The starting design is an antibody Fv that sits against the mostly helical surface of an ANTAR domain-containing protein from Streptomyces.

Target: MRAENAWLRRALAGRPVIDQARGILMATAECTAEQAWYILRQTSQHANRKVREVAGEVVADATGTVPPGPVRTHLREAVRRHRAARREAS

Starting Fv: VH: EVQLQQSGPELVKPGASVKVSCKASGYPFTLGVIYWVKQNHGESLEWIAYILPWLDLDFYNQKFQGKATVTLDKSSSTAFMHLNSLTSEDSAVYYCARRVINPIFWGQGTLVTVSA VL: QAVVTQESALTTSPGETVTLTCRSSTGAVTEDNFMNWVQEKPDHLFSGLIGVGNVRNPGVPARFSGSLTGDKAVLTITGAQTEDEAIYFCALRYNNNWVFGGGTKLTVL

Folding the sequences together gives this model.
Amino acid sequence: MRAENAWLRRALAGRPVIDQARGILMATAECTAEQAWYILRQTSQHANRKVREVAGEVVADATGTVPPGPVRTHLREAVRRHRAARREAS
Amino acid sequence: EVQLQQSGPELVKPGASVKVSCKASGYPFTLGVIYWVKQNHGESLEWIAYILPWLDLDFYNQKFQGKATVTLDKSSSTAFMHLNSLTSEDSAVYYCARRVINPIFWGQGTLVTVSA
Amino acid sequence: QAVVTQESALTTSPGETVTLTCRSSTGAVTEDNFMNWVQEKPDHLFSGLIGVGNVRNPGVPARFSGSLTGDKAVLTITGAQTEDEAIYFCALRYNNNWVFGGGTKLTVL
């Protein structure tokens, strides 16, 4: 658990927290960097939380620093909603 | 080194169920995406389902809704696919595959044969 | 339903450059389709080759490269070798769905 997350913490070291959260989403949710940013913004809007705060919780959750927080439900919903789109934007 | 080890071949009768396992190693289990793929006799490939382990989200090909159920055991780093109500059309080789960041690694396949 | 189309077969010779294509029935292939190339060798041995952003999997030789050219995804083998004889599948994602092409059988003579 903590040993597994040490690899992730090392890979993310030195990056701004928002970039860290985007990288985690790209790896775990199979999205592009632009889609990860969109998902974070959607999560921020629906959770009524600042994007940097959402990103901090994503990083803390993924690295095993803290238990999953309330942002996770909104994050799951944002990922599901993004992938359910049937028409591509032109 | 990332590796995916699948359970052995299954010979089952029509109407039975089968559970295929896929044990992952080499990277933290929740970092990535796990896919299940069917290879038909004609060598075509069909996506069945995939799981986002960290988010506990799964997505199914509509064709396999009701036929396949995918689950995880994070403590053993193992993914499972359960196929129910088997018919001869379900006879195929089934693969798990795992995306770790960019690279996708494939399991060795599990042959399922449905025979009366 | 999206259809992904590949050449059914191609023949090349050692040292030649060969290009495999992957077309989408829905239009141009973009980065949102998560282009992926997979090699199948005899005895159903699947190996990932190229992923998102034209990134080669570990151990994949530099002669393999992927690109989005025109409206299609392309796998290029620069200086083909006899061990490159295999079936090559393209996979594209459309929203939450993955679609495989029919595979291209590459023969190297």
């Amino acid at each position: 658990m903590r040993a597994e997350n040490a690899w992730l913490r090392r890979a993310l070291a030195g990056r701004p927290v928002i970039d860290q959260a985007r990288g985690i989403l790209m790896a775990t949710a199979e999205c592009t960097a632009e889609q990860a940013w969109y998902i974070l913004r959607q999560t921020s809007q629906h959770a009524n939380r600042k994007v940097r705060e959402v990103a901090g919780e994503v990083v803390a959750d993924a690295t095993g620093t803290v238990p999953p927080g309330p942002v996770r439900t909104h994050l799951r919903e944002a990922v599901r909603r993004h992938r359910a789109a049937r028409r591509e934007a032109s | 080194e990332v590796q995916l080890q699948q359970s052995g071949p299954e010979l089952v009768k029509p109407g039975a169920s089968v559970k295929v396992s896929c044990k992952a190693s080499g990277y933290p289990f929740t970092l990535g995406v796990i896919y299940w793929v069917k290879q038909n006799h004609g060598e075509s490939l069909e996506w069945i389902a995939y799981i986002l382990p960290w988010l506990d989200l799964d997505f199914y090909n509509q064709k396999f809704q009701g036929k396949a159920t995918v689950t995880l055991d994070k403590s053993s780093s193992t993914a499972f696919m359960h196929l129910n109500s088997l018919t001869s059309e379900d006879s195929a080789v089934y693969y798990c595959a795992r995306r770790v960041i960019n690279p996708i690694f494939w399991g060795q396949g599990t042959l399922v044969t449905v025979s009366a | 339903q999206a259809v992904v189309t590949q050449e059914s077969a191609l023949t090349t010779s050692p040292g030649e450059t060969v290009t495999l294509t992957c077309r989408s029935s829905t239009g141009a292939v973009t980065e949102d389709n998560f282009m992926n190339w997979v090699q199948e060798k005899p005895d159903h041995l699947f190996s990932g080759l190229i992923g998102v952003g034209n990134v080669r999997n570990p151990g994949v030789p530099a002669r393999f490269s992927g690109s989005l050219t025109g409206d299609k995804a392309v796998l290029t083998i620069t200086g083909a070798q006899t061990e490159d004889e295999a079936i090559y599948f393209c996979a594209l994602r459309y929203n939450n769905n993955w679609v495989f092409g029919g595979g291209t059988k590459l023969t190297v003579l």

H: and L: mark the heavy and light chains, each numbered sequentially rather than by an antibody scheme, and residues without a prefix belong to the target. All structures and binding outcomes here come from computed predictions, not measurements.

CDR-H1 lies near the target's N-terminus, against E4, W7 and L8. CDR-H2 lays H:W54, H:L55 and H:L57 across a patch that includes T28, A62, L75 and V79. The loop residue E30 hydrogen-bonds to H:Y35 and L:W98 and forms salt bridges with H:R99 and L:R93, while R83 meets H:Y50, H:F59 and L:N96. Each candidate is compared with the parent, meaning the best design up to that point.

The first candidate is H:L57D, replacing a CDR-H2 leucine that rests on R76 and V79. Predicted binding is greatly reduced, and the complex cannot be placed with confidence. An aspartate might look like a partner for R76, but it probably cannot replace the leucine's nonpolar contact with V79 and the arginine's aliphatic stem.

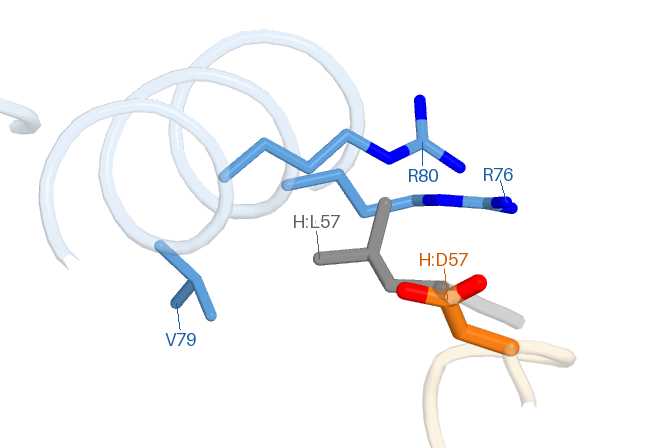
H:L57D beside R76, V79 and R80, with the old side chain gray, the new one orange and target residues blue. Here and below, any dashes link polar atoms that lie close in one sampled model; the description keeps to bonds found in a majority of the models.

Next come H:Y35G, H:Y50H, H:R99E and L:N95G. In the parent, H:Y35 and H:R99 hold E30, H:Y50 hydrogen-bonds to R83, and L:N95 only grazes the C-terminal region. Predicted binding is weaker. The histidine keeps the bond to R83, but H:G35 loses touch with the target and H:E99 puts a negative charge beside E30. Trading a salt bridge for repulsion is a likely contributor.

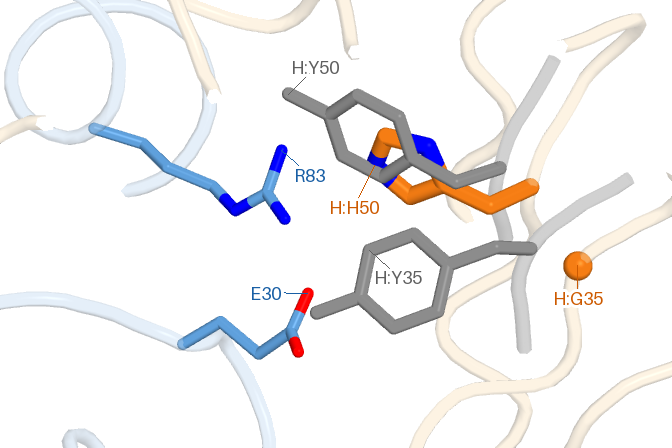
H:Y50H and H:Y35G with E30 and R83.

H:W54F changes the CDR-H2 tryptophan that lies among I24, T28, D61, A62 and L75 and makes a backbone hydrogen bond to R72. Predicted binding is improved, and this becomes the parent. The phenylalanine gives up I24 and L75 but keeps the rest. The smaller ring may simply seat more comfortably, since the contacts alone do not explain the gain.

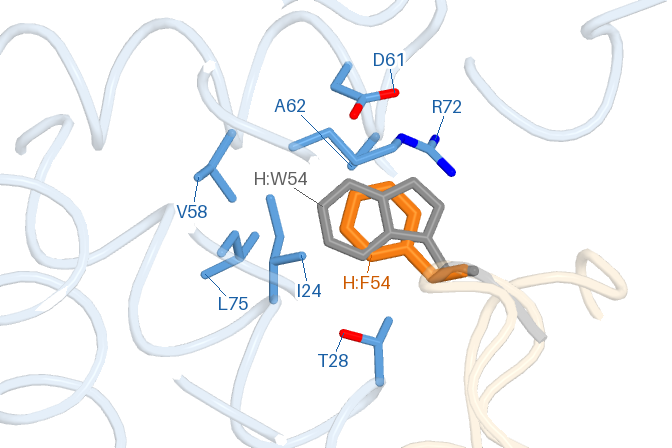
H:W54F among I24, T28, D61, A62, R72 and L75.

The following candidate combines H:L55F, H:R99L, L:R93K and L:N95F. H:L55 contacts L75 and V79, both arginines form salt bridges with E30, and L:N95 is peripheral. The result is a predicted loss. H:F55 additionally reaches T28 and A29, and L:F95 leans on R86, but neither salt bridge to E30 survives, even with lysine at L:93. The extra nonpolar contact apparently fails to make up for them.

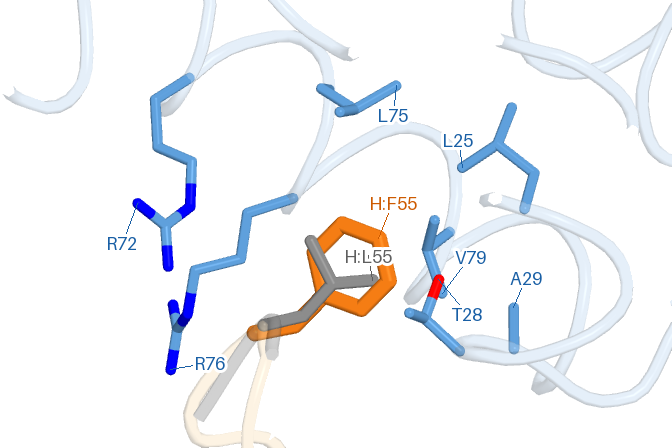
H:L55F with T28, A29, L75, R76 and V79.

H:T30N, H:L52D, H:F54I and H:L55E are tried together. H:T30 just brushes T28, while the other three cover A29, T28, A62, L75 and V79. Predicted binding is much weaker, with no reliable placement of the Fv. Putting carboxylates into a largely nonpolar contact is a plausible cause, since they are costly to strip of water, though the ring at H:54 is gone too.

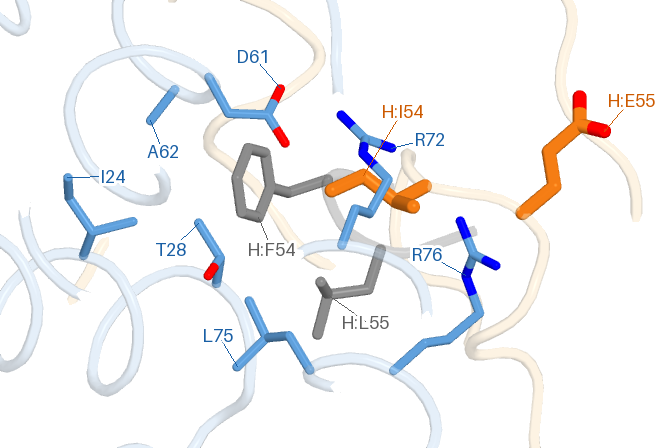
H:F54I and H:L55E laid onto the parent's pose, near T28, A62, L75 and R76.

Another candidate carries H:L52G, L:E31K, L:N95S and L:N96D. H:L52 sits on A29 and L:N96 on R83, while the other two hardly reach the target. This set is predicted to destabilize the complex considerably. L:K31 pairs with E34 and L:D96 with R86 and R87, but H:G52 leaves A29 without its leucine. That gap may outweigh the new salt bridges.

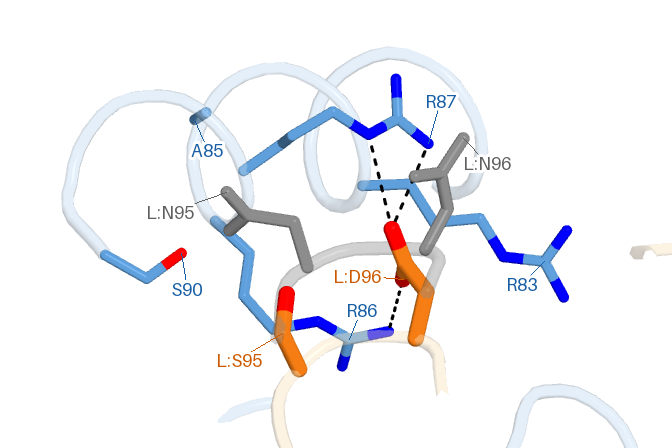
L:N95S and L:N96D near R83, R86 and R87.

L:N96D appears again, now with H:T30I, H:G32S and L:D32E. The old L:N96 lies against R83, L:D32 hydrogen-bonds to Q35, and the two heavy-chain residues skim the T28 area. There is a predicted gain, and all four replacements carry forward. L:E32 touches T32 and forms a salt bridge with R86, while L:D96 pairs with R83 and R87. The new heavy-chain side chains make little contact. Acids suit this arginine-rich helix, which probably helps, although no single replacement can be credited.

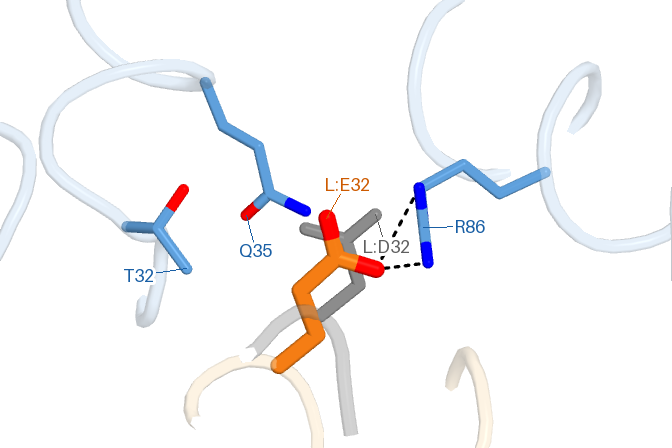
L:D32E with T32, Q35 and R86.

H:L57S returns to the leucine on R76 and V79. Predicted binding is sharply reduced. The serine scarcely reaches R76 and loses V79. Because it is uncharged, the aspartate result looks less like a charge problem and more like the cost of removing a sizeable nonpolar side chain.

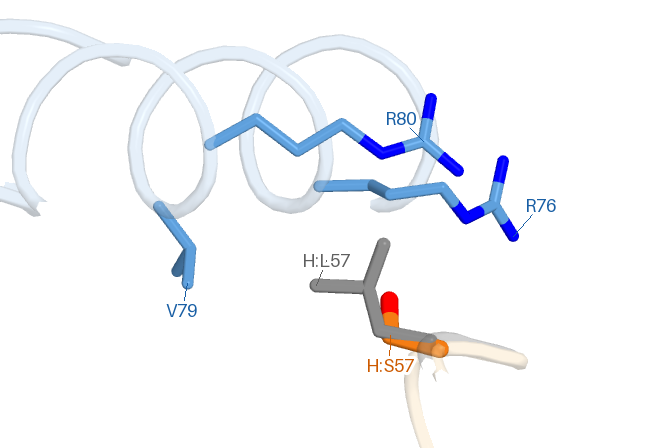
H:L57S beside R76, V79 and R80.

Next are H:F59L, H:I101S, L:F34M and L:W98Q. In the parent, H:F59 contacts R83, H:I101 contacts W7 and A27, L:F34 spans E30, C31 and T32, and L:W98 flanks E30. Predicted binding is weaker. H:L59 still meets R83, but the methionine keeps only E30, and the serine and glutamine are largely out of contact. Thinner coverage of the E30 loop and W7 could account for the loss.

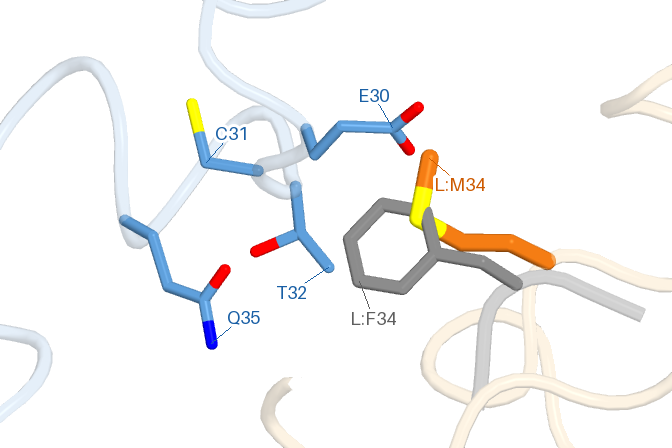
L:F34M with E30, C31, T32 and Q35.

L:N95S is then tested alone, replacing a CDR-L3 asparagine that now touches R87 and hydrogen-bonds to S90. Predicted binding is essentially unchanged, and the parent stays. The serine only brushes R83 and R87, so the bond to S90 seems to be worth little, as is common at an exposed chain end.

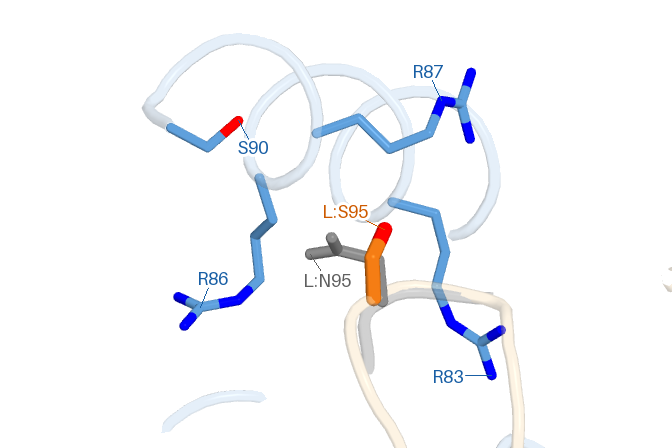
L:N95S near R83, R86, R87 and S90.

H:P28R, H:F59T, H:V100G and L:N95T come as a group. H:P28 rests on N5, H:F59 on R83 and L:N95 on R87, while H:V100 has no consistent partner. A large predicted loss follows. H:R28 makes hydrogen bonds to E4 and A62 but sits near the like-charged R2, H:T59 hydrogen-bonds to R83, and H:Y27 loses W7. Repulsion and looser CDR loops may both play a part.

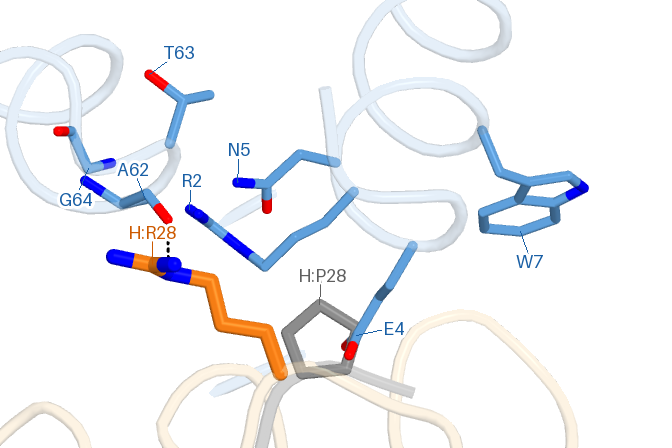
H:P28R with R2, E4, N5, W7 and A62.

The next candidate has H:Y35M, H:Y50V, H:L57S and H:R99L, replacing partners of E30 (H:Y35 and H:R99), R83 (H:Y50), and R76 and V79 (H:L57). Predicted binding is far weaker. None of the new side chains makes a firm contact. H:L57S is already very costly alone, so this says little about the other three.

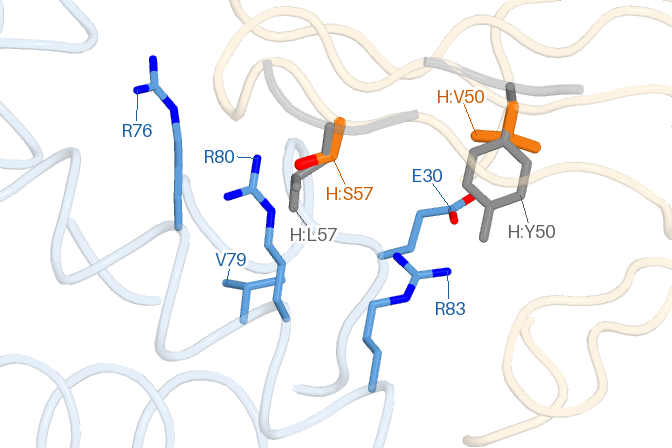
H:L57S and H:Y50V with E30, R76, V79 and R83.

H:I30V, H:L31F, H:Y50S and H:F54L follow. H:I30 grazes R72, H:L31 touches L8, T28 and A62, H:Y50 bonds to R83, and H:F54 lies among T28, D61, A62 and R72. Predicted binding is reduced. H:L54 retains most of the ring's contacts, but H:F31 keeps only A62 and H:S50 no longer reaches R83. Those missing contacts are reasonable suspects.

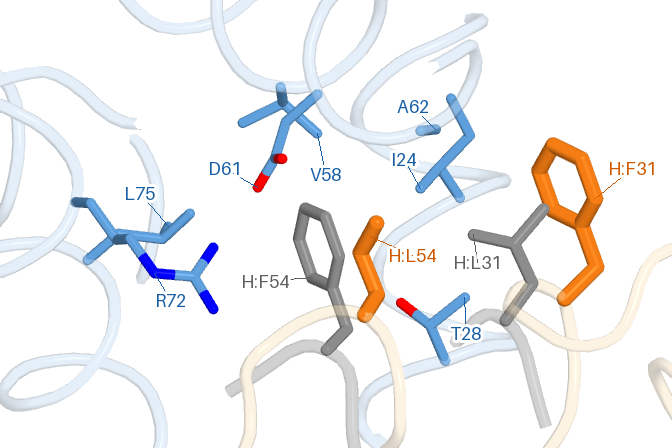
H:F54L and H:L31F near T28, D61, A62 and R72.

Then come H:Y27Q, H:L52G, H:F54Y and L:R93I, at residues contacting W7, A29, the T28/A62 patch and E30, respectively. They are predicted to destabilize the complex strongly. The glutamine stays on W7, and the tyrosine reaches I24 and L75 and hydrogen-bonds to D61. However, H:G52 again abandons A29, and L:I93 loses the arginine's salt bridge and hydrogen bond to E30. These losses could mask whatever the tyrosine does.

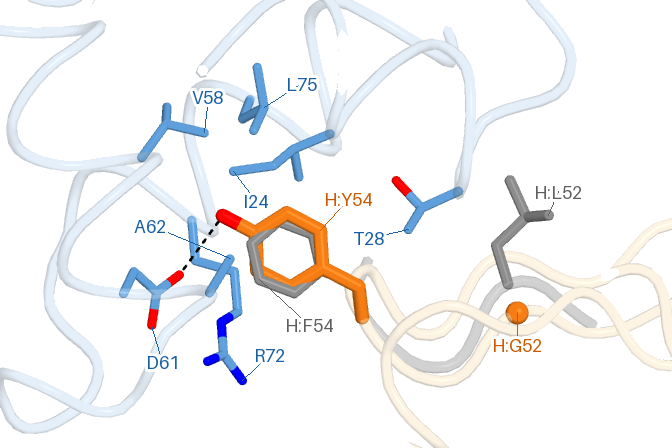
H:F54Y and H:L52G near I24, T28, D61, A62 and L75.

H:P53I, L:M35L, L:G53T and L:Y94F all replace CDR residues with no consistent target contact. Predicted binding is stronger, and this candidate becomes the parent. The new residues do not engage the target either, so the contacts offer no explanation. An indirect effect on loop shape is possible.

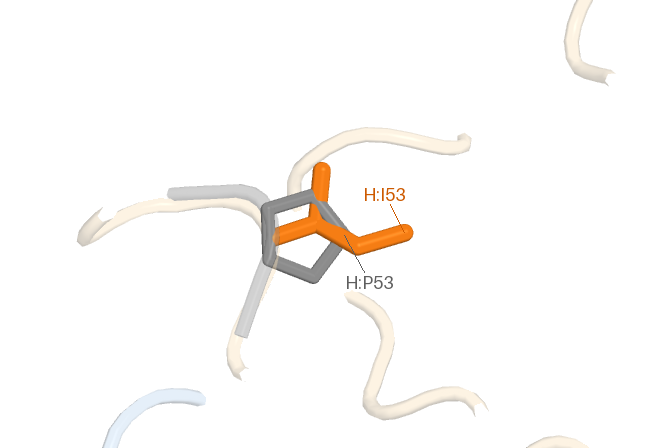
H:P53I, with no target residue close enough to be drawn.

A further candidate makes H:F54L, H:D56G, H:I101L and L:D96N. H:F54 occupies the T28/A62 patch, H:D56 skims R76, H:I101 touches W7 and A27, and L:D96 pairs with R83 and R87. This gives a predicted loss. L:N96 stays against R83 without the salt bridges, H:L54 loses its packing against D61 and R72, and H:L101 loses A27. Both charge pairing and fit probably suffer.

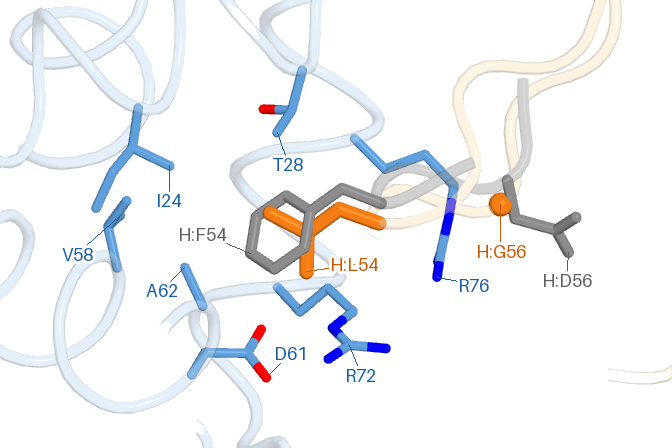
H:F54L and H:D56G with T28, D61, A62, R72 and R76.

H:I30L, H:L57F, L:E32D and L:F34A change the residues contacting M1, R76 and V79, R86, and the E30 loop, respectively. Predicted binding is reduced. H:F57 keeps the leucine's partners and adds R80, and L:D32 still pairs with R86. H:L30 loses M1, however, and L:A34 leaves E30, C31 and T32 altogether. Losing that ring is the likeliest cause, though it is not tested alone.

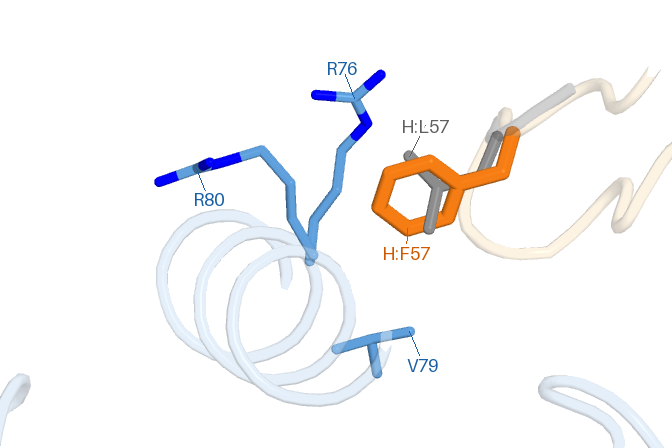
H:L57F beside R76, V79 and R80.

The best design overall carries H:T30I, H:G32S, H:P53I, H:W54F, L:D32E, L:M35L, L:G53T, L:Y94F and L:N96D. Its interface is confidently modelled, and its predicted binding is much stronger than that of the starting design.

Final Fv: VH: EVQLQQSGPELVKPGASVKVSCKASGYPFILSVIYWVKQNHGESLEWIAYILIFLDLDFYNQKFQGKATVTLDKSSSTAFMHLNSLTSEDSAVYYCARRVINPIFWGQGTLVTVSA VL: QAVVTQESALTTSPGETVTLTCRSSTGAVTEENFLNWVQEKPDHLFSGLIGVTNVRNPGVPARFSGSLTGDKAVLTITGAQTEDEAIYFCALRFNDNWVFGGGTKLTVL

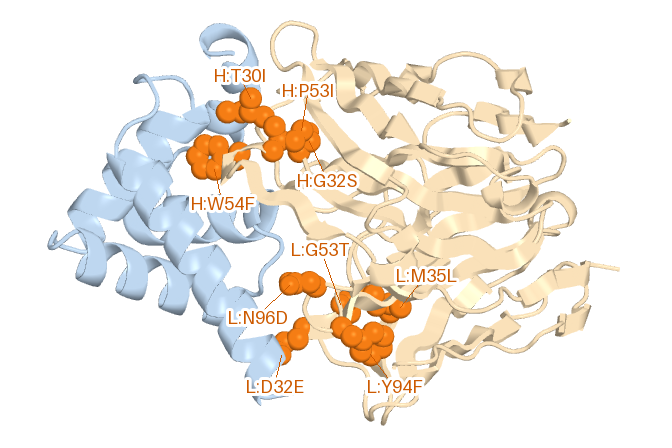
The final complex, with the target pale blue, the binder pale orange and side chains that differ from the start as orange spheres.

For this target, the predictions favor a nonpolar CDR-H2. Single replacements give the firmest evidence: H:57 wants a substantial hydrophobic side chain such as leucine over R76 and V79, and H:54 does better with phenylalanine than tryptophan. Grouped replacements also support keeping leucines at H:52 and H:55 against A29, L75 and V79, and H:Y27, H:L31 and H:I101 around W7 and L8.

The predictions also favor surrounding E30 with arginines at H:99 and L:93, a hydrogen bond from H:Y35, and the rings of L:F34 and L:W98. On the C-terminal helix, they favor H:Y50 and H:F59 at R83, and acids at L:32 and L:96 facing R83, R86 and R87. L:95 tolerates serine. The things to avoid are small or acidic residues in place of the CDR-H2 leucines, a negative charge beside E30, and loss of the side chains that enclose it.